# Minibinder swaps against a clostridial HPr domain-containing protein

The target is an HPr domain-containing protein from Clostridia.

Target sequence: MKIKVTLGTMQNASKLVSIAESISCDVDLCYGRYIVNAKSMLGVLSLPDFAYGELQIPVETEEKKRQILEKLDEAGLLYEKNKDQEEK

Starting binder sequence: SNLIREVVEIALEDLEETEDSEDIKELAETFANVFRRLKKNLDSEDLRYRFGNLIRIAEDIMEADDPEEERRLFRKFKKAAMEVLREVLEELQ

Backbone model:
């Protein structure tokens, strides 16, 4: 799966790393030419300061995708949802 | 707060374990970006200035053309960075 996650603060980085650590397979965080291990706090913080990144997770089932999306949503990390709410 | 302390602790531990490596420029970019984030989150003008100096050394590493100069600058960077990070931990006590 590929999903835009909210970055830009150390708090969001910490939440993302915690969620990524709970996922058994590899989790990559990508932006432009940058690819980092989303399970690494220093890796995530090493990205240039920008509003979002693309989380890439090799999940096989819609059930696993839904579970991950729920975790991201509960943490306030869904970029497209946060962007819409900010305008309201 | 606790999150700044956590990031500083992780950075300090990683620097202590870092040896001269093949990817000195990649390490310098990593720490420069981490230190930019720390600088933005610190209210102390003195600490912000000191992180600014660390970032400039890392930028010099990334621009160096000579492997011996890269290693010399990285050793300087590591020593200075560890000193600043330790002081931040003491102030967050």
């Amino acid at each position: 799966m590929k999903i835009k996650v909210t970055l830009g603060t150390m708090q969001n980085a910490s939440k993302l790393v915690s969620i990524a650590e709970s996922i058994s397979c590899d989790v990559d965080l990508c932006y432009g030419r940058y690819i980092v291990n989303a399970k690494s706090m220093l890796g995530v913080l090493s990205l240039p300061d920008f509003a979002y990144g693309e989380l890439q997770i090799p999940v096989e089932t819609e059930e696993k995708k839904r579970q991950i999306l729920e975790k991201l949503d509960e943490a306030g990390l869904l970029y497209e949802k946060n962007k819409d709410q900010e305008e309201k | 707060s606790n999150l700044i302390r956590e990031v500083v602790e992780i950075a300090l531990e990683d620097l202590e374990e870092t040896e001269d490596s093949e990817d000195i420029k990649e390490l310098a970019e990593t720490f420069a970006n981490v230190f930019r984030r720390l600088k933005k989150n610190l209210d102390s003008e003195d600490l912000r200035y000191r992180f600014g100096n660390l970032i400039r050394i890392a930028e010099d590493i990334m621009e160096a053309d000579d492997p011996e100069e890269e290693r010399r600058l990285f050793r300087k960077f590591k020593k200075a960075a560890m000193e600043v990070l330790r002081e931040v931990l003491e102030e967050l006590q």

All structures and outcomes here are computed predictions, not laboratory measurements.

## Step 1: L38F and K40R

The starting binder is the first parent. In its second helix, Leu38 rests against target Met10 and Lys40 forms a salt bridge with target Asp49. With both swapped, predicted binding is reduced.

Arg40 keeps the salt bridge, but Phe38 only grazes Met10, and the binder loses hydrogen bonds to target Tyr34 and the Pro48 backbone. The rigid ring may fit less well than leucine. The parent stays.

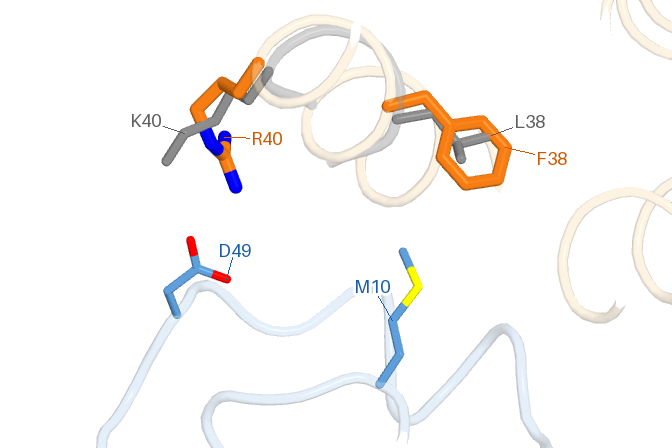
L38F and K40R near target Met10 and Asp49, with the old binder laid onto the new pose; old side chains are gray, new ones orange and target residues blue. Throughout, dashed lines are the polar contacts of just the one model drawn; the text counts only contacts that most of the models share.

## Step 2: E29W and T30N

Also in helix 2, binder Glu29 hydrogen-bonds to target Tyr34, while Thr30 lies against target Ser46. Predicted binding is essentially unchanged by the pair.

Trp29 merely brushes Tyr34 and Pro48 on the target, and Asn30 takes over the Ser46 contact. The lost hydrogen bond seems to matter little. Neither swap is kept.

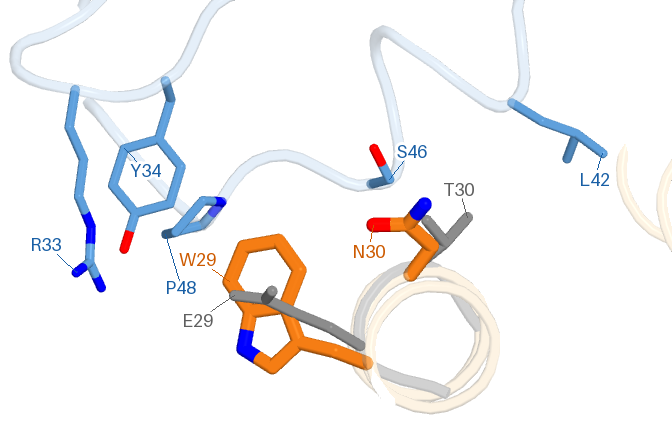
E29W and T30N with target Tyr34, Ser46 and Pro48.

## Step 3: E6N and E29A

Binder Glu6, in helix 1, skims target Met41, and Glu29 has its bond to target Tyr34. Replacing both leaves predicted binding about where it was.

Neither new residue makes a lasting target contact, which suggests that both glutamates are dispensable in this parent. It remains in place.

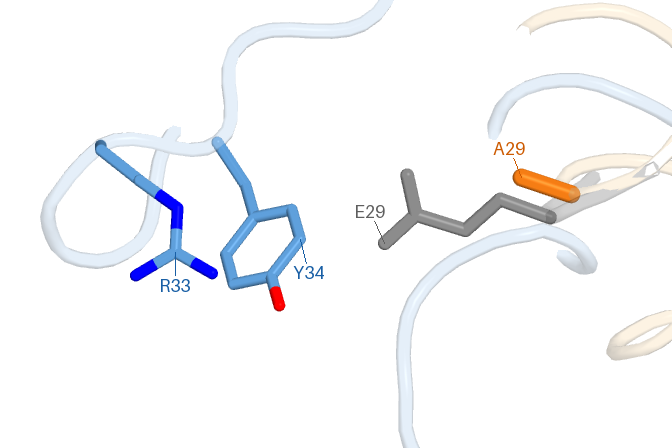
E29A beside target Arg33 and Tyr34.

## Step 4: R37H and K40R

Binder Arg37, in helix 2, lies against target Leu45 and hydrogen-bonds to the backbone of Leu45, Leu47 and Pro48. Both it and Lys40 form salt bridges with target Asp49. Predicted binding is greatly improved.

His37 sits against target Met10 and Leu45, Arg40 lightly touches target Gly8, and those polar bonds are gone. A compact ring may suit this nonpolar patch, although the gain cannot be assigned to either swap alone. This design becomes the parent.

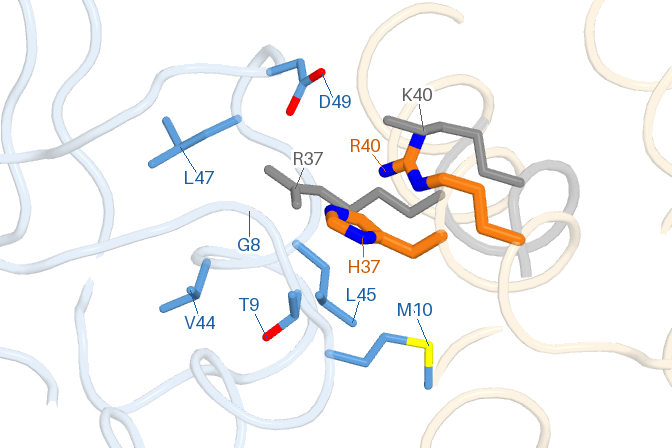
R37H and K40R among target Gly8, Met10, Leu45, Leu47 and Asp49.

## Step 5: D14T and N41P

Binder Asp14, in helix 1, contacts target Leu42. Asn41, in helix 2, meets target Met10 and in this parent hydrogen-bonds to target Gln11. The swaps bring a large reduction in predicted binding.

Thr14 and Pro41 keep the Leu42 and Met10 contacts, but the Gln11 bond disappears. Proline lacks a backbone NH and may distort the helix. Binder Arg40 gains a salt bridge to target Asp49, evidently without compensating. Both swaps are dropped.

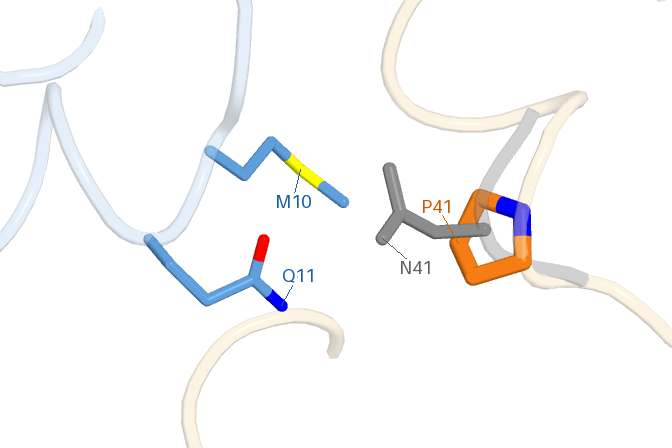
N41P next to target Met10 and Gln11.

## Step 6: D14F and N33L

Binder Asp14 sits on target Leu42, while Asn33 in helix 2 touches target Ser46 and Leu47 and hydrogen-bonds to the Ser46 backbone. Predicted binding is sharply reduced.

Phe14 still meets Leu42. Leu33 touches target Ser46 and Pro48, but its side chain cannot hydrogen-bond, and binder Glu29 also loses its bond to target Tyr34. The missing polar anchor or the bulk at position 14 could be responsible. The parent is retained.

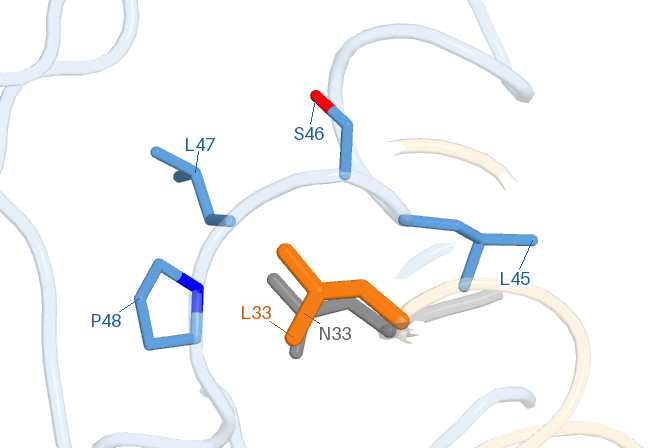
N33L alongside target Ser46, Leu47 and Pro48.

## Step 7: D14G and H37R

This step removes the binder's Asp14 side chain from target Leu42 and restores arginine where His37 meets target Met10 and Leu45. Predicted binding shows no real change.

Arg37 keeps both contacts and regains its backbone hydrogen bonds, and Arg40 pairs with target Asp49. Gly14 hardly reaches Leu42, and binder Leu3, Val34 and Leu38 each lose some packing. Gains and losses may cancel, and histidine appears not to be essential at 37. The parent stays.

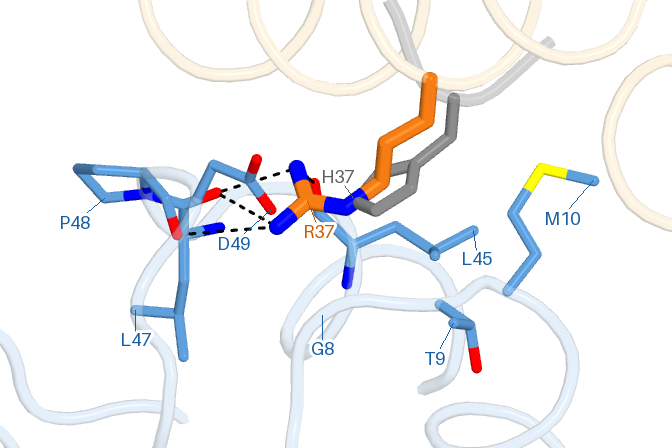
H37R with target Met10, Leu45, Leu47 and Pro48.

## Step 8: D14V and E29A

Here the binder gives up Asp14, against target Leu42, and Glu29, bonded to target Tyr34. The result is reduced predicted binding.

Val14 keeps the Leu42 contact, Ala29 loses touch with the target, and binder Asn33 slips off target Leu47. E29A was tolerated in step 3, albeit in another parent, so suspicion falls on valine, whose branched side chain is less suited to a helix. Neither swap carries forward.

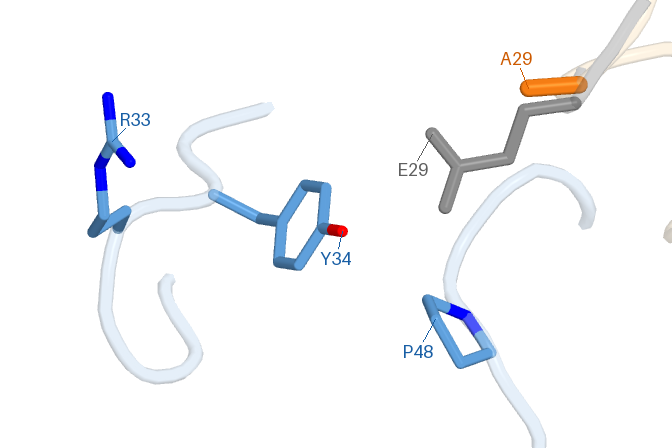
E29A near target Arg33, Tyr34 and Pro48.

## Step 9: D14S and T30R

Binder Asp14 contacts target Leu42, and Thr30 lies against target Ser46 without a hydrogen bond. With these swaps, predicted binding is improved.

Arg30 both touches and hydrogen-bonds to Ser46, and binder Val34 now reaches that residue too. Ser14 only brushes Leu42. Arginine's reach may help, as may removing a charge from beside a leucine. This is the new parent.

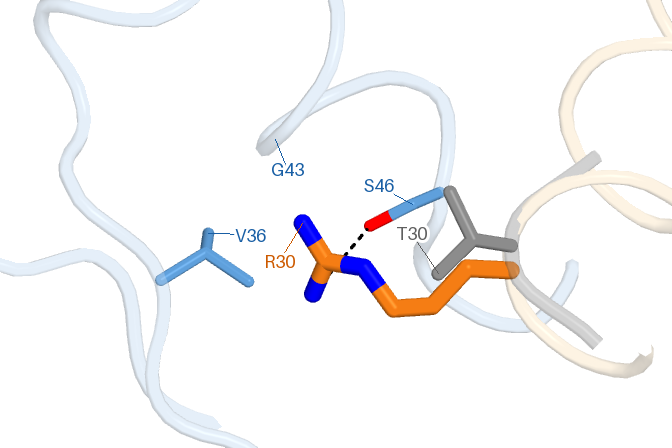
T30R with target Val36, Gly43 and Ser46.

## Step 10: L3F and S14A

Near the start of helix 1, binder Leu3 nestles against target Met10, Gln11 and Ser14. The binder's own Ser14 grazes target Leu42. Predicted binding is heavily reduced.

Phe3 keeps target Met10 and Ser14 but trades Gln11 for Met41, while Ala14 has the same faint contact as serine. The ring may be the wrong shape for leucine's site, though alanine could contribute. The parent stands.

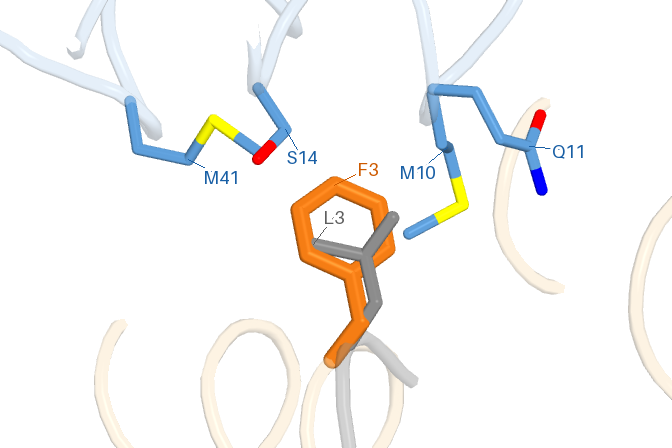
L3F among target Met10, Gln11, Ser14 and Met41.

## Step 11: R5K and V34I

Binder Arg5, in helix 1, has no stable target contact, whereas Val34 in helix 2 sits against target Leu42, Leu45 and Ser46. Predicted binding is effectively unchanged.

Lys5 stays clear of the target and Ile34 keeps valine's partners, though binder Arg30 loses its hydrogen bond to Ser46. There seems to be room for the extra carbon, but no net benefit. The swaps are not adopted.

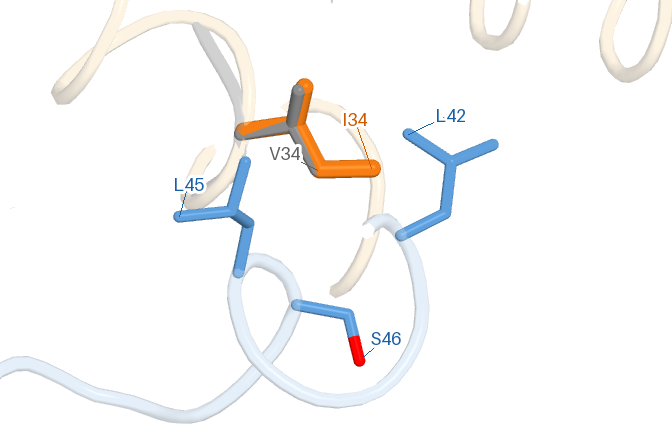
V34I against target Leu42, Leu45 and Ser46.

## Step 12: A11F and V34L

Binder Ala11, in helix 1, just reaches target Leu42, and Val34 covers target Leu42, Leu45 and Ser46. Enlarging both leaves predicted binding greatly reduced.

Phe11 presses against Leu42 and Leu45, and Leu34 keeps the old contacts. Binder Arg30 loses its hydrogen bond, but that was tolerated in step 11. Crowding around the same target leucines is a likelier cause. The parent is kept.

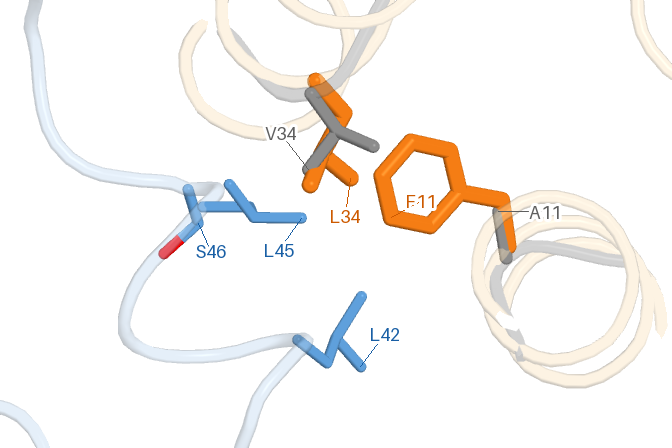
A11F and V34L around target Leu42, Leu45 and Ser46.

## Step 13: R30V and R40Q

Binder Arg30 hydrogen-bonds to target Ser46, and Arg40 lightly touches target Gly8 and Asp49. Without these arginines, predicted binding is reduced.

Val30 touches Ser46 but cannot bond to it, binder Val34 loses its Ser46 contact, and Gln40 has no steady partner. A looser hold on Ser46 or the loss of positive charge near Asp49 could explain this. Both arginines stay.

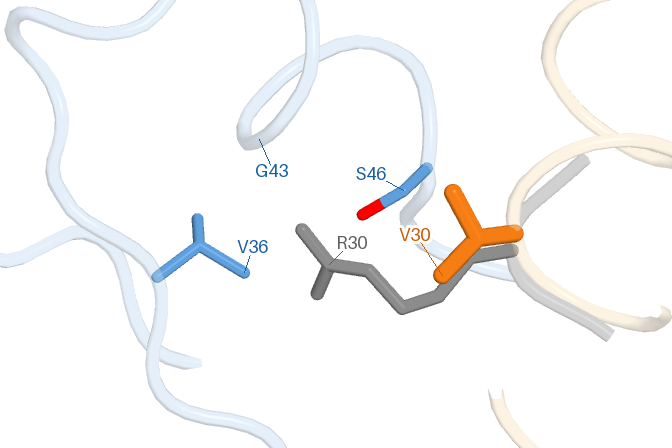
R30V with target Val36, Gly43 and Ser46.

## Step 14: I10Q and E59K

Binder Ile10, in helix 1, leans on target Leu42, while Glu59 in helix 3 makes no regular target contact. Predicted binding comes out nearly unchanged.

Gln10 still lies against Leu42 and adds a hydrogen bond to its backbone, and Lys59 stays off the interface. The new bond may offset the loss of a nonpolar side chain. The parent continues.

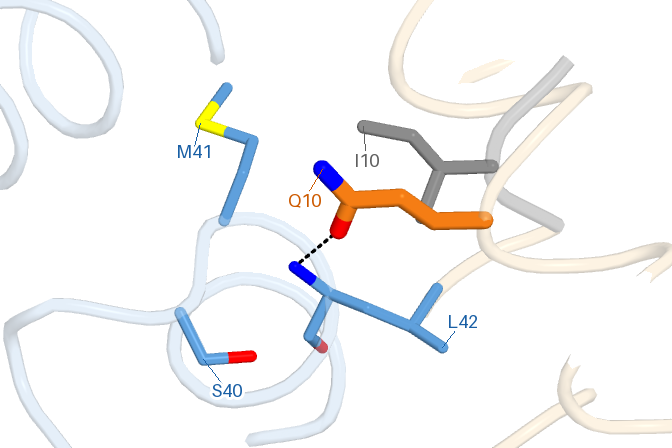
I10Q beside target Ser40, Met41 and Leu42.

## Step 15: L3F and I10V

Binder Leu3 contacts target Met10, Gln11 and Ser14, and Ile10 contacts target Leu42. A large reduction in predicted binding follows.

Val10 keeps its partner, while Phe3 again exchanges target Gln11 for Met41. The repeat of step 10 with a different companion swap points toward a poor fit for phenylalanine. Both swaps are discarded.

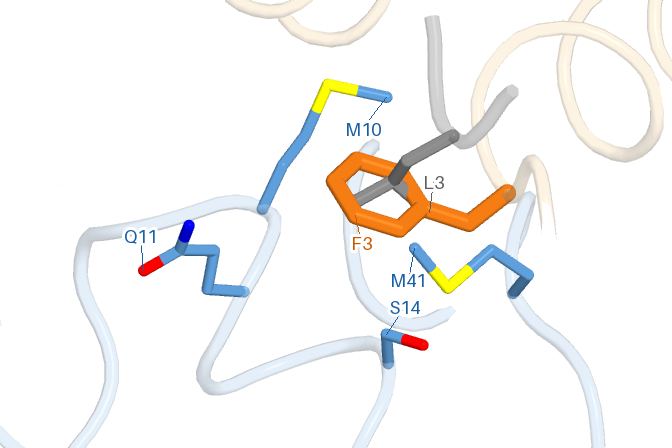
L3F with target Met10, Gln11, Ser14 and Met41.

## Step 16: V7L and E29T

Binder Val7, in helix 1, sits against target Met10 and Leu45. Glu29 bonds to target Tyr34 and, in this parent, forms a salt bridge with target Arg33. Predicted binding is strongly reduced.

Leu7 keeps valine's partners, and Thr29 loses both polar links. Leucine may be too large for the site. Earlier swaps at 29 were sometimes tolerated, but the salt bridge could matter here. The parent holds.

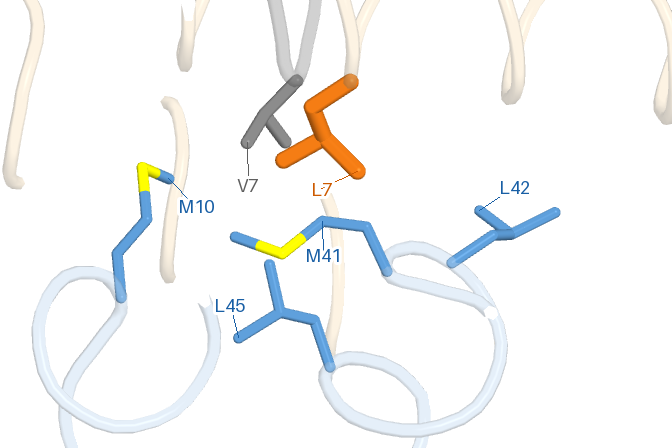
V7L among target Met10, Met41, Leu42 and Leu45.

## Step 17: I4K and S14A

Both binder residues have only marginal contacts from helix 1, Ile4 with target Met10 and Ser14 with target Leu42. Swapping them reduces predicted binding by a wide margin.

Lys4 and Ala14 make the same light contacts, so these offer no explanation. Ile4 might support the binder's own fold, and S14A also featured in the decline at step 10. The parent is left as it is.

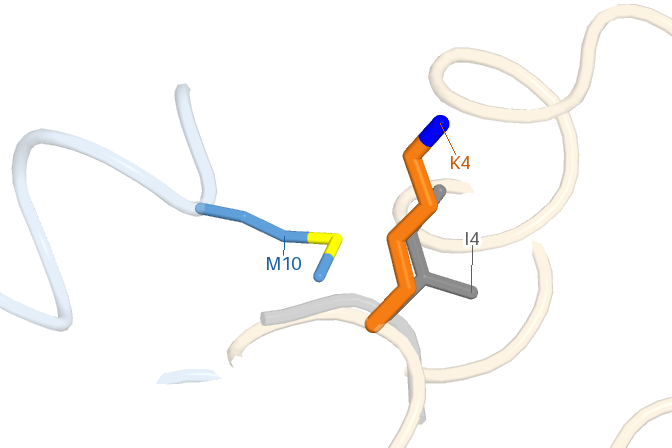
I4K near target Met10.

## Step 18: L3I and R30M

Binder Leu3 meets target Met10, Gln11 and Ser14, and Arg30 hydrogen-bonds to target Ser46. Predicted binding is much reduced.

Ile3 no longer reaches target Ser14. Met30 touches Ser46 without the bond, and binder Val34 loses that contact, as in step 13. Altered branching at 3 and lost polarity at 30 may both contribute. Neither swap is kept.

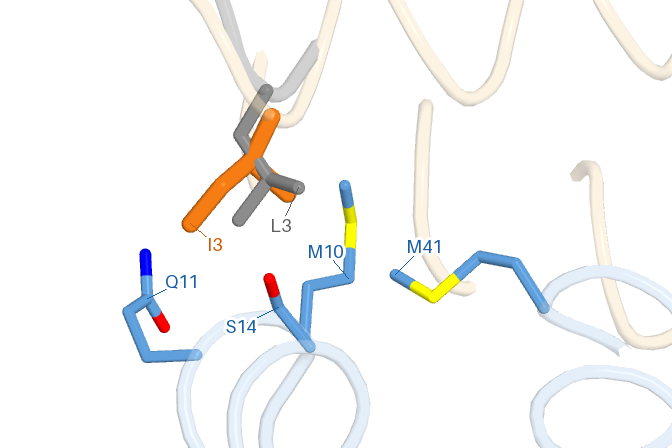
L3I with target Met10, Gln11, Ser14 and Met41.

## The resulting design

The best design is the one from step 9, carrying D14S, T30R, R37H and K40R. Its predicted binding is greatly improved over the start, and its interface is modelled with confidence.

Final binder sequence: SNLIREVVEIALESLEETEDSEDIKELAERFANVFRHLKRNLDSEDLRYRFGNLIRIAEDIMEADDPEEERRLFRKFKKAAMEVLREVLEELQ

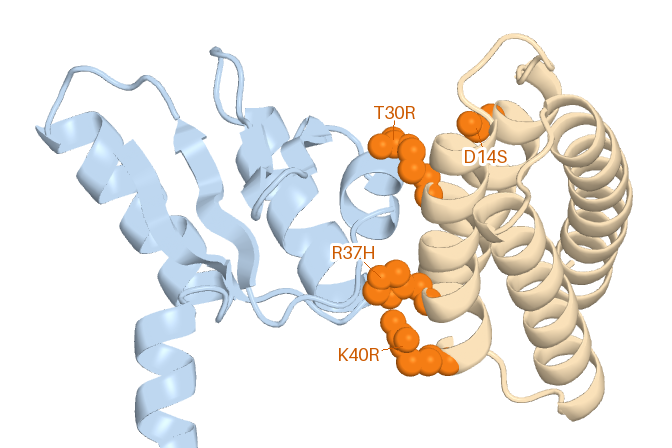
The whole final complex, with the target pale blue, the binder pale orange and side chains that differ from the start as orange spheres.

## What this target wants from a binder

The predictions favor two helices covering target Met10, Leu42 and Leu45 with modestly sized side chains. On the binder, that means leucine at 3, valine at 7, isoleucine or glutamine at 10, and valine or isoleucine at 34. Histidine at 37 with arginine at 40 gives the largest predicted gain, though arginine at 37 does about as well alongside Gly14.

Around this patch, the predictions favor polar binder residues: Arg30 and Asn33 hydrogen-bonding to target Ser46, Asn41 beside target Met10, and a small serine at 14. Glu29 pairs with target Arg33 and Tyr34 but is replaceable in the starting design.

The changes to avoid are phenylalanine or isoleucine at 3, added bulk at 7, 11 or 38, lysine at 4, proline at 41, and nonpolar side chains at 14, 30 or 33. Every swap comes paired with another, so these single-position preferences remain inferences.